The target is a cold-shock protein from Rhodococcus, and the binder is an antibody Fv, numbered sequentially along each chain, VH and VL.

Target sequence: MEHGVVLWFDAGLGHGFIRDDDGTEILVHYSQIDGSGYRFLTGGQRVRFEIGYGIFGRHAVNVQVC

Starting design: VH: QVQLVQSGAEVKKPGASVKVSCKGSGYSITKNSIHWVRQAPGQRLEWIGEIYALFGSKKYNQKFKGRVTLTVDISASTAYMELSSLRSEDTAVYYCARSERVTTVLYLDIWGQGTLVTVSS VL: DVVMTQSPLSLPVTPGEPASISCRSSQSLVDSLGDNLLNWYLQKPGQSPQLLIYGASNRFSGVPDRFSGSGSGTDFTLKISRVEAEDVGVYYCMQAKHDPYTFGQGTKVEIK

Predicted structure:
């Protein structure tokens, strides 16, 4: 379980980046945001998440706004 | 070192289509979005849309709805803009540009040399 | 669409004198983190646009310090403290907050 802050998220493109508490920037795709309806994040939100690996490389999964 | 190099000038008739290429070098095309911007003679710059190569996700200016298609060939490091149903008003220089972000601020830091598309009967 | 309005549209200047360009947006350009999503570009004759200022006030790498940007919300200014011959061209503000992104009309700076 990792924690970080959303750097930015583009709702039109469906992706953004999180900076974890160690300073690492991590890609987030809208499909990995926990919730219903139109999934998005806002810069400055604190989040918790896990690290996943897939065809897009290292990325955040199970992202929840804290 | 980082460059965007576009395909050459085109002359088209009304109703035709044009496909402009934009080859990136000196960076990984999957790191950034590629934007397309045009400028008709003596007119302001007009944003057409953007594509993020890693996901194939796109945003289009609604003014071009149904006429513009943005694609990317990651293996060739090349983005493409196709504009269909051309009209004389589409005569312009078409630019590709790479976006970058610092915090939330998006800006276009590298621009291609431009491609003149002339639509005349 | 967000309308970007520049003034003046034509700016003849004497070399060595200051220049000031205004840009107003029809909607606020401040985001949730307090950043202004307003950029300034210069298009020199026969060239592609080049970035000068991002985020209203941040000078892009390699841009001379005679260029400065200011403003917030809907009102923005680009200043050139001492115009040089290489500064001629058309200056555009661009908003990057609202879809679609839009540019101002341009301000043509030329030596008189």
């Amino acid at each position: 379980m990792e924690h970080g802050v959303v750097l930015w998220f583009d709702a039109g493109l469906g992706h953004g980046f999180i900076r974890d508490d160690d300073g690492t920037e991590i890609l987030v795709h809208y499909s990995q945001i926990d919730g219903s309806g139109y999934r998005f994040l806002t810069g400055g939100q604190r989040v918790r998440f896990e690290i996943g690996y897939g065809i897009f490389g290292r990325h955040a999964v199970n992202v929840q706004v804290c | 070192q980082v460059q965007l190099v576009q395909s050459g000038a085109e002359v088209k008739k009304p109703g035709a289509s044009v496909k402009v290429s934009c080859k990136g070098s000196g960076y990984s095309i999957t790191k950034n979005s590629i934007h397309w911007v045009r400028q008709a003679p003596g007119q302001r710059l007009e944003w057409i849309g953007e594509i993020y190569a890693l996901f194939g996700s796109k945003k289009y200016n609604q003014k071009f709805k149904g006429r513009v298609t943005l694609t990317v060939d990651i293996s060739a490091s090349t983005a493409y803009m196709e504009l269909s149903s051309l009209r004389s008003e589409d005569t312009a220089v078409y630019y590709c540009a790479r976006s970058e972000r610092v915090t939330t601020v998006l800006y276009l830091d590298i621009w291609g040399q431009g491609t003149l598309v002339t639509v005349s009967s | 669409d967000v309308v970007m309005t520049q003034s003046p549209l034509s700016l003849p200047v004497t070399p060595g004198e200051p220049a000031s360009i205004s840009c107003r947006s029809s909607q606020s350009l401040v985001d949730s983190l307090g950043d202004n999503l307003l950029n300034w570009y210069l298009q020199k004759p026969g060239q592609s646009p080049q970035l000068l200022i991002y985020g209203a006030s941040n000078r892009f790498s390699g841009v001379p310090d005679r260029f400065s940007g200011s403003g917030s919300g809907t009102d923005f200014t680009l200043k050139i403290s001492r115009v040089e011959a290489e500064d001629v061209g058309v200056y555009y503000c661009m908003q990057a907050k609202h879809d679609p992104y839009t540019f101002g009309q341009g301000t043509k700076v030329e030596i008189k």

The target site comprises strand residues Val5, Val6, Leu7, Trp8, Asp10, His15, Arg19, Leu27, His29 and Gly44, with Gly12, Leu13, Gly43 and Phe56 in loops. All structures and outcomes here come from comparing computed models, not from measurement.

Q: Is the mutant with VH E50Y and VL L33N predicted to give tighter binding, and so worth synthesizing?

A: No, it is predicted to bind worse than the starting design. An acid in CDR-H2 becomes aromatic, and a hydrophobic residue in CDR-L1 becomes polar. Neither design can be placed reliably on the target, so contacts cannot explain the result. The start remains the running best.

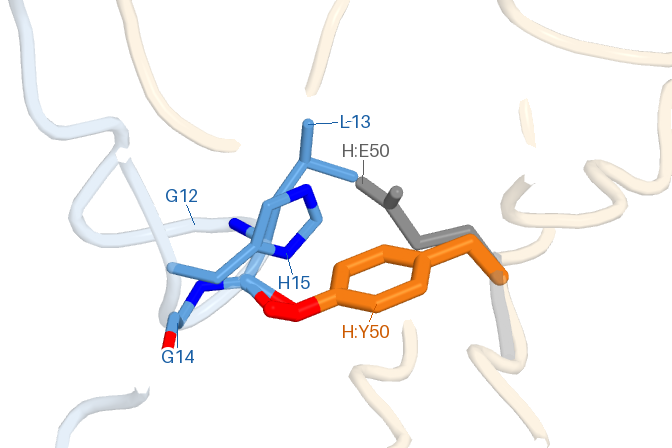
VH E50Y near target Gly12, Leu13, Gly14 and His15, with the old binder overlaid on the new pose (old side chain gray, new orange, target blue). Throughout, dashed lines are the polar contacts of just the one model drawn; the discussion ignores those that don't recur across predictions.

Q: What happens to predicted binding when the binder carries VH T103G and VL K97Q?

A: It improves, and both swaps are kept. The binder now has a credible pose, with VH Gly103 in CDR-H3 brushing target Trp8 and Arg19. VL Gln97 in CDR-L3 makes no lasting contact. Removing the branched threonine may let CDR-H3 settle against the target, but either swap could be responsible.

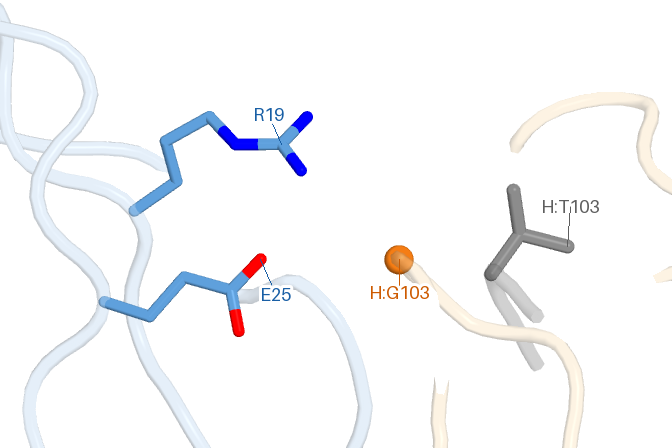
VH T103G with target Arg19 and Glu25.

Q: Does VL L37Q bring about stronger modelled binding than that of the running best?

A: Yes, stronger binding is predicted, and the swap carries forward. Neither leucine nor glutamine at this CDR-L1 position steadily touches the target. However, VL Ser32 now rests against target Gly43, so the polar replacement may act indirectly by repositioning the loop.

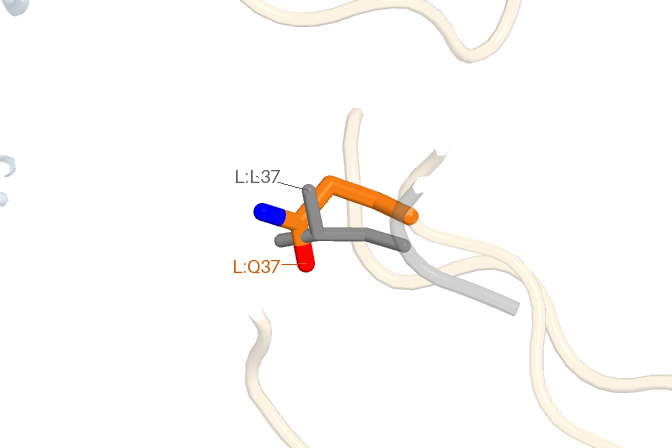
VL L37Q, with no target residue close enough to draw.

Q: Are VL S32G and L33T expected to increase affinity?

A: No; a large decrease is expected. In the running best, VL Ser32 hydrogen-bonds to the backbone of target Gly43, while VL Leu33 lies against target Leu7, Gly43 and Gly44. Glycine loses that bond, and the shorter threonine reaches only Gly43. VH Thr104 also loses its contact with target Leu7. Thinner packing around this patch may explain the drop, and both swaps are discarded.

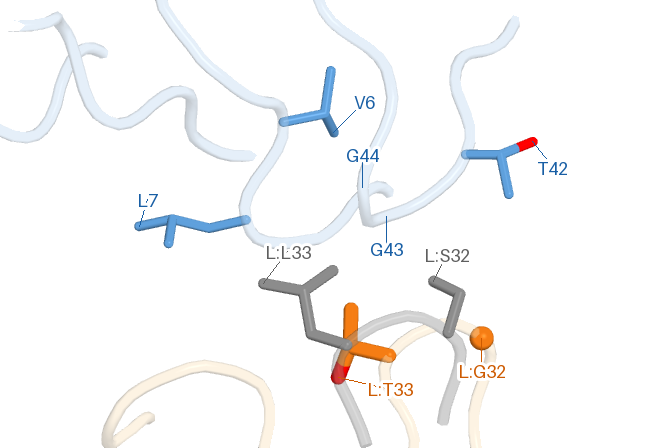
VL S32G and L33T with target Val6, Leu7, Thr42, Gly43 and Gly44.

Q: Would VH T104V and VL L33S be expected to loosen the binder's hold?

A: Yes, the predicted hold loosens greatly. VH Thr104 and VL Leu33 both touch target Leu7 beforehand, whereas the mutant has no dependable pose. Valine keeps threonine's shape without its hydroxyl, and serine gives up leucine's hydrophobic bulk. Losing that bulk is a plausible cause, though it is not tested alone.

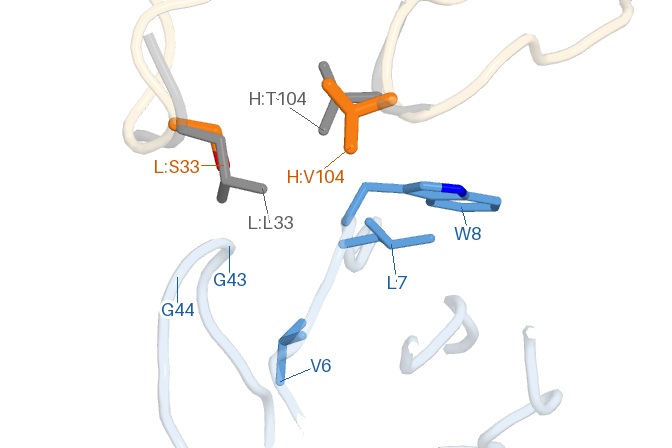
VH T104V and VL L33S overlaid on the earlier pose, near target Leu7, Trp8, Gly43 and Gly44.

Q: Judging by predicted binding, is the mutant with VH F55Y and R101K worth making?

A: No, it is expected to bind far worse. VH Phe55 in CDR-H2 nestles among target His15, Leu27, His29 and Phe56, and VH Arg101 in CDR-H3 lies against target Trp8. The mutant's placement is uncertain. Tyrosine's hydroxyl may fit poorly in that cluster, or lysine may cover tryptophan less well than arginine's flat guanidinium group does.

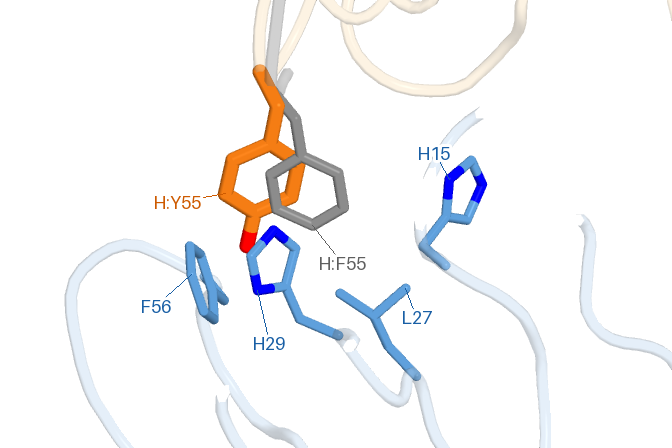
VH F55Y overlaid on the earlier pose, with target His15, Leu27, His29 and Phe56.

Q: How does modelled binding respond to VH F55V and K58S?

A: It deteriorates. VH Val55 still meets target His29 and Phe56 but loses His15 and Leu27, suggesting that it is too small to span the cluster. VH residue 58 only grazes target Gly12 and Leu13, as either lysine or serine. VL Asp99 also comes close to target Asp10, a possible source of repulsion.

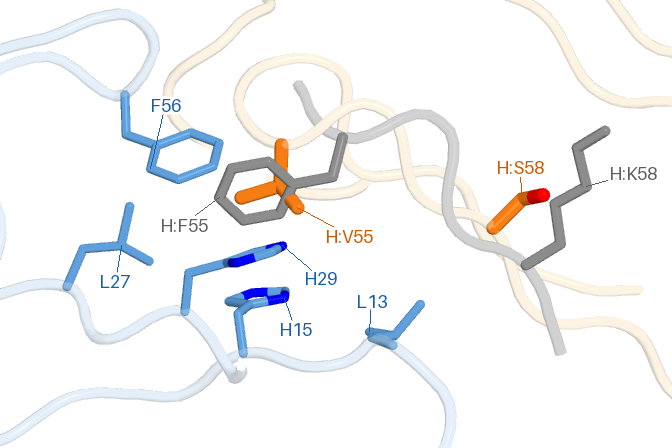
VH F55V and K58S with target Leu13, His15, Leu27, His29 and Phe56.

Q: Do VH Y52N, L54F and S57A give stronger computed binding than the running best?

A: No, predicted binding weakens sharply, and no reliable pose remains. Before these CDR-H2 swaps, VH Tyr52 leans on target His15, VH Leu54 skims target Leu27, and VH Ser57 touches target Leu13 and hydrogen-bonds to its backbone. The lost ring, the lost serine hydroxyl or the added bulk at position 54 could each contribute.

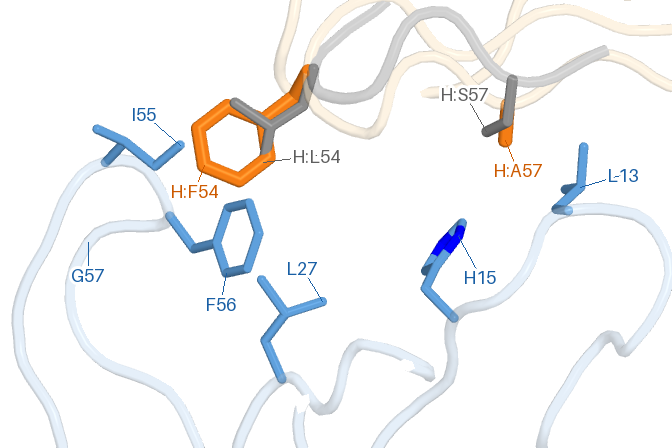
VH L54F and S57A overlaid on the earlier pose, near target Leu13, His15, Leu27 and Phe56.

Q: Is VH E50G expected to raise affinity?

A: No; a decrease is expected. VH Glu50 sits near the like charge of target Asp10, but it also presses against target Leu13, which glycine hardly reaches. Packing is lost elsewhere too: VH Lys59 on target Asp10, VH Thr104 on target Leu7, and VL Ser32 on target Gly43. The glutamate's structural support may outweigh its electrostatic cost.

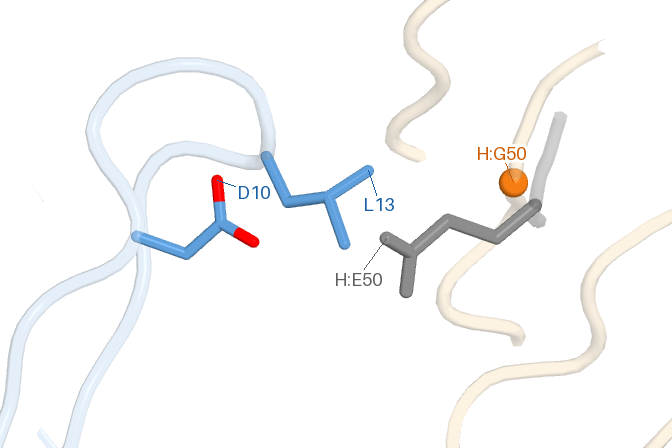
VH E50G with target Asp10 and Leu13.

Q: Would VH E50L and Y52R be expected to loosen the hold?

A: Yes, the modelled hold is much looser. The running best sets VH Glu50 against target Leu13 and VH Tyr52 against target His15; the mutant cannot be placed with confidence. Leucine could in principle suit Leu13, but any benefit is inseparable here from trading an aromatic ring for a flexible, charged arginine.

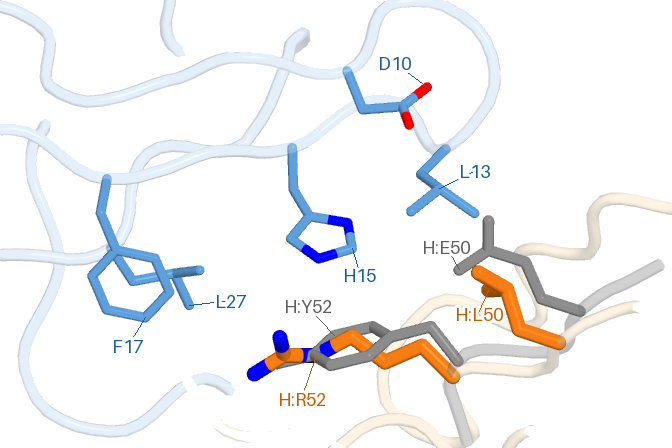
VH E50L and Y52R with target Asp10, Leu13, His15, Phe17 and Leu27.

Q: Does predicted binding make the VH K59V mutant worth synthesizing?

A: No, it is predicted to bind far worse. VH Lys59 in CDR-H2 forms a salt bridge with target Asp10 and lies along target Asp10, Gly12 and Leu13. With the short, neutral valine, no convincing pose emerges. This single swap suggests that lysine's charge, its reach or both help anchor the binder.

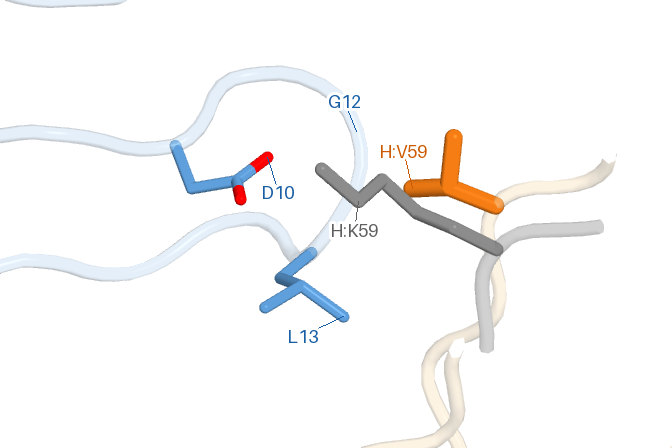
VH K59V with target Asp10, Gly12 and Leu13.

Q: What happens to computed binding with VH T104P and Y107F?

A: It improves, making this the running best. In CDR-H3, VH Pro104 lightly touches target Leu7 and Trp8, where threonine sat firmly against Leu7. VH residue 107 has no consistent contact either way, and VL Ser32 loses its packing against target Gly43. These contacts do not explain the gain; a change in loop shape might.

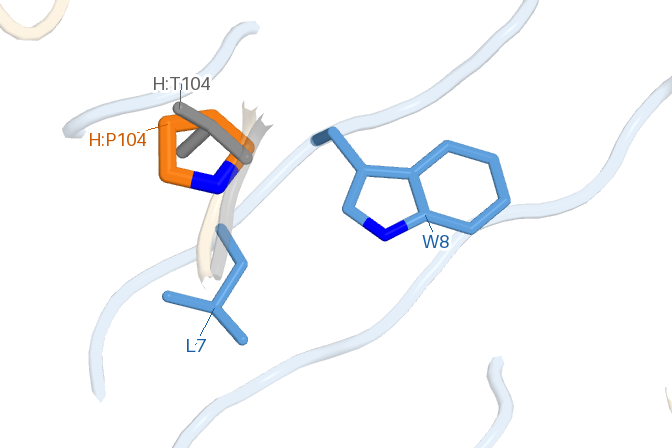
VH T104P with target Leu7 and Trp8.

Q: Do VH S28D, VH P104S and VL S32G bring about stronger modelled binding than the running best?

A: Yes, stronger binding is predicted, and all three are kept. VH residue 28 in CDR-H1 makes no stable contact before or after, and VH Ser104 brushes target Leu7 and Trp8 as proline did. VL Gly32 gives up the hydrogen bond to target Gly43 and merely grazes Gly43 and Gly44. The contacts leave the gain unexplained. That bond appears dispensable here, which points tentatively to L33T in the earlier drop with VL S32G and L33T.

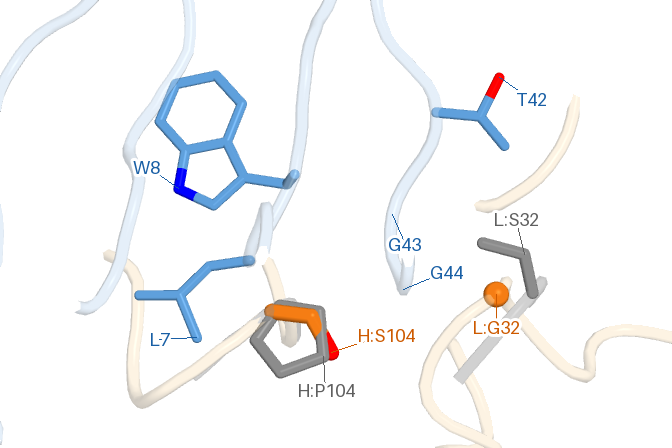
VH P104S and VL S32G with target Leu7, Trp8, Thr42, Gly43 and Gly44.

Q: Is VL G32Y expected to increase affinity?

A: No; a decrease is expected, so glycine stays. VL Tyr32 lies against target Thr42 and Gly43, making fuller contact than glycine did. More contact evidently does not suffice; the bulky ring may disturb how CDR-L1 sits.

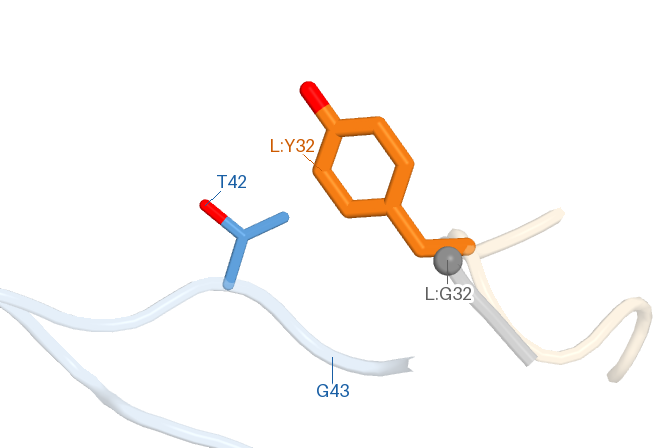
VL G32Y with target Thr42 and Gly43.

Q: Would VH Y52N, VH G56D and VL Q37E be expected to loosen the hold?

A: Yes, it is predicted to loosen greatly, and the pose becomes uncertain. The VH Tyr52 ring that meets target His15 is removed. VH Gly56 and VL Gln37 have no steady contacts, but acids there could alter their loops. Every mutant replacing VH Tyr52 fares far worse, though each carries other swaps.

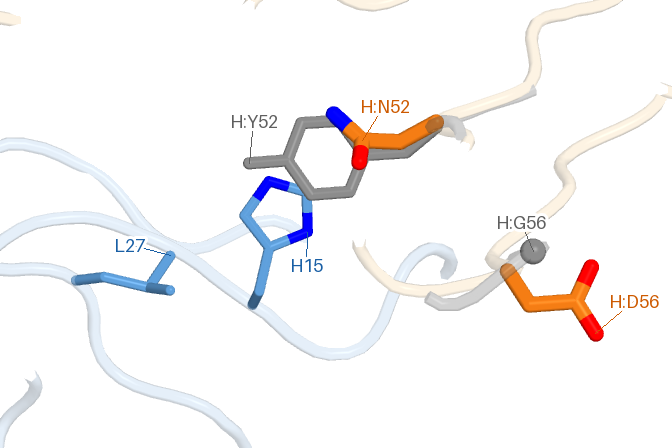
VH Y52N and G56D overlaid on the earlier pose, with target His15 and Leu27.

The overall best carries VH S28D, T103G, T104S and Y107F with VL S32G, L37Q and K97Q. It is predicted to bind far better than the start, with moderate confidence in its interface.

Final design: VH: QVQLVQSGAEVKKPGASVKVSCKGSGYDITKNSIHWVRQAPGQRLEWIGEIYALFGSKKYNQKFKGRVTLTVDISASTAYMELSSLRSEDTAVYYCARSERVGSVLFLDIWGQGTLVTVSS VL: DVVMTQSPLSLPVTPGEPASISCRSSQSLVDGLGDNQLNWYLQKPGQSPQLLIYGASNRFSGVPDRFSGSGSGTDFTLKISRVEAEDVGVYYCMQAQHDPYTFGQGTKVEIK

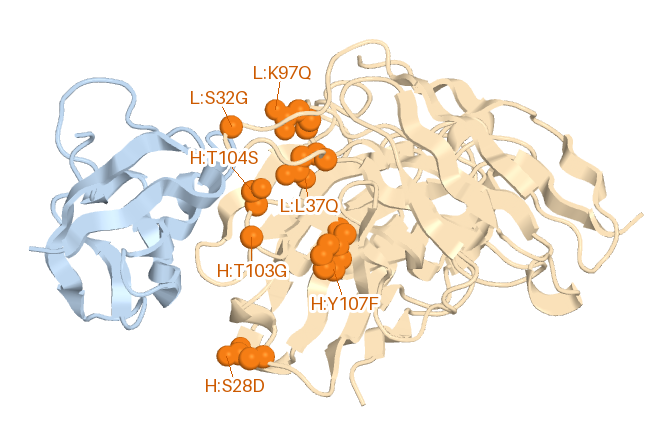
The whole final complex, with the target pale blue, the binder pale orange and side chains that differ from the start as orange spheres.

For this target, the predictions favor an interface centred on CDR-H2. That means a long, positive side chain at VH 59 for target Asp10, and phenylalanine at VH 55 for target His15, Leu27, His29 and Phe56. It also means tyrosine at VH 52 beside target His15, serine at VH 57 for the backbone of target Leu13, and glutamate kept at VH 50 despite the nearby acid. VH Arg101 covers target Trp8, and hydrophobic VL Leu33 covers target Leu7. Of these positions, only VH 50 and 59 are tested by single swaps.

The predicted gains come from around this core, with small residues at VH 103, VH 104 and VL 32 appearing in combined swaps, and glutamine at VL 37 helping on its own. The predictions argue against removing the salt bridge, replacing the CDR-H2 aromatic residues, making VL 33 small and polar, or putting a bulky ring at VL 32.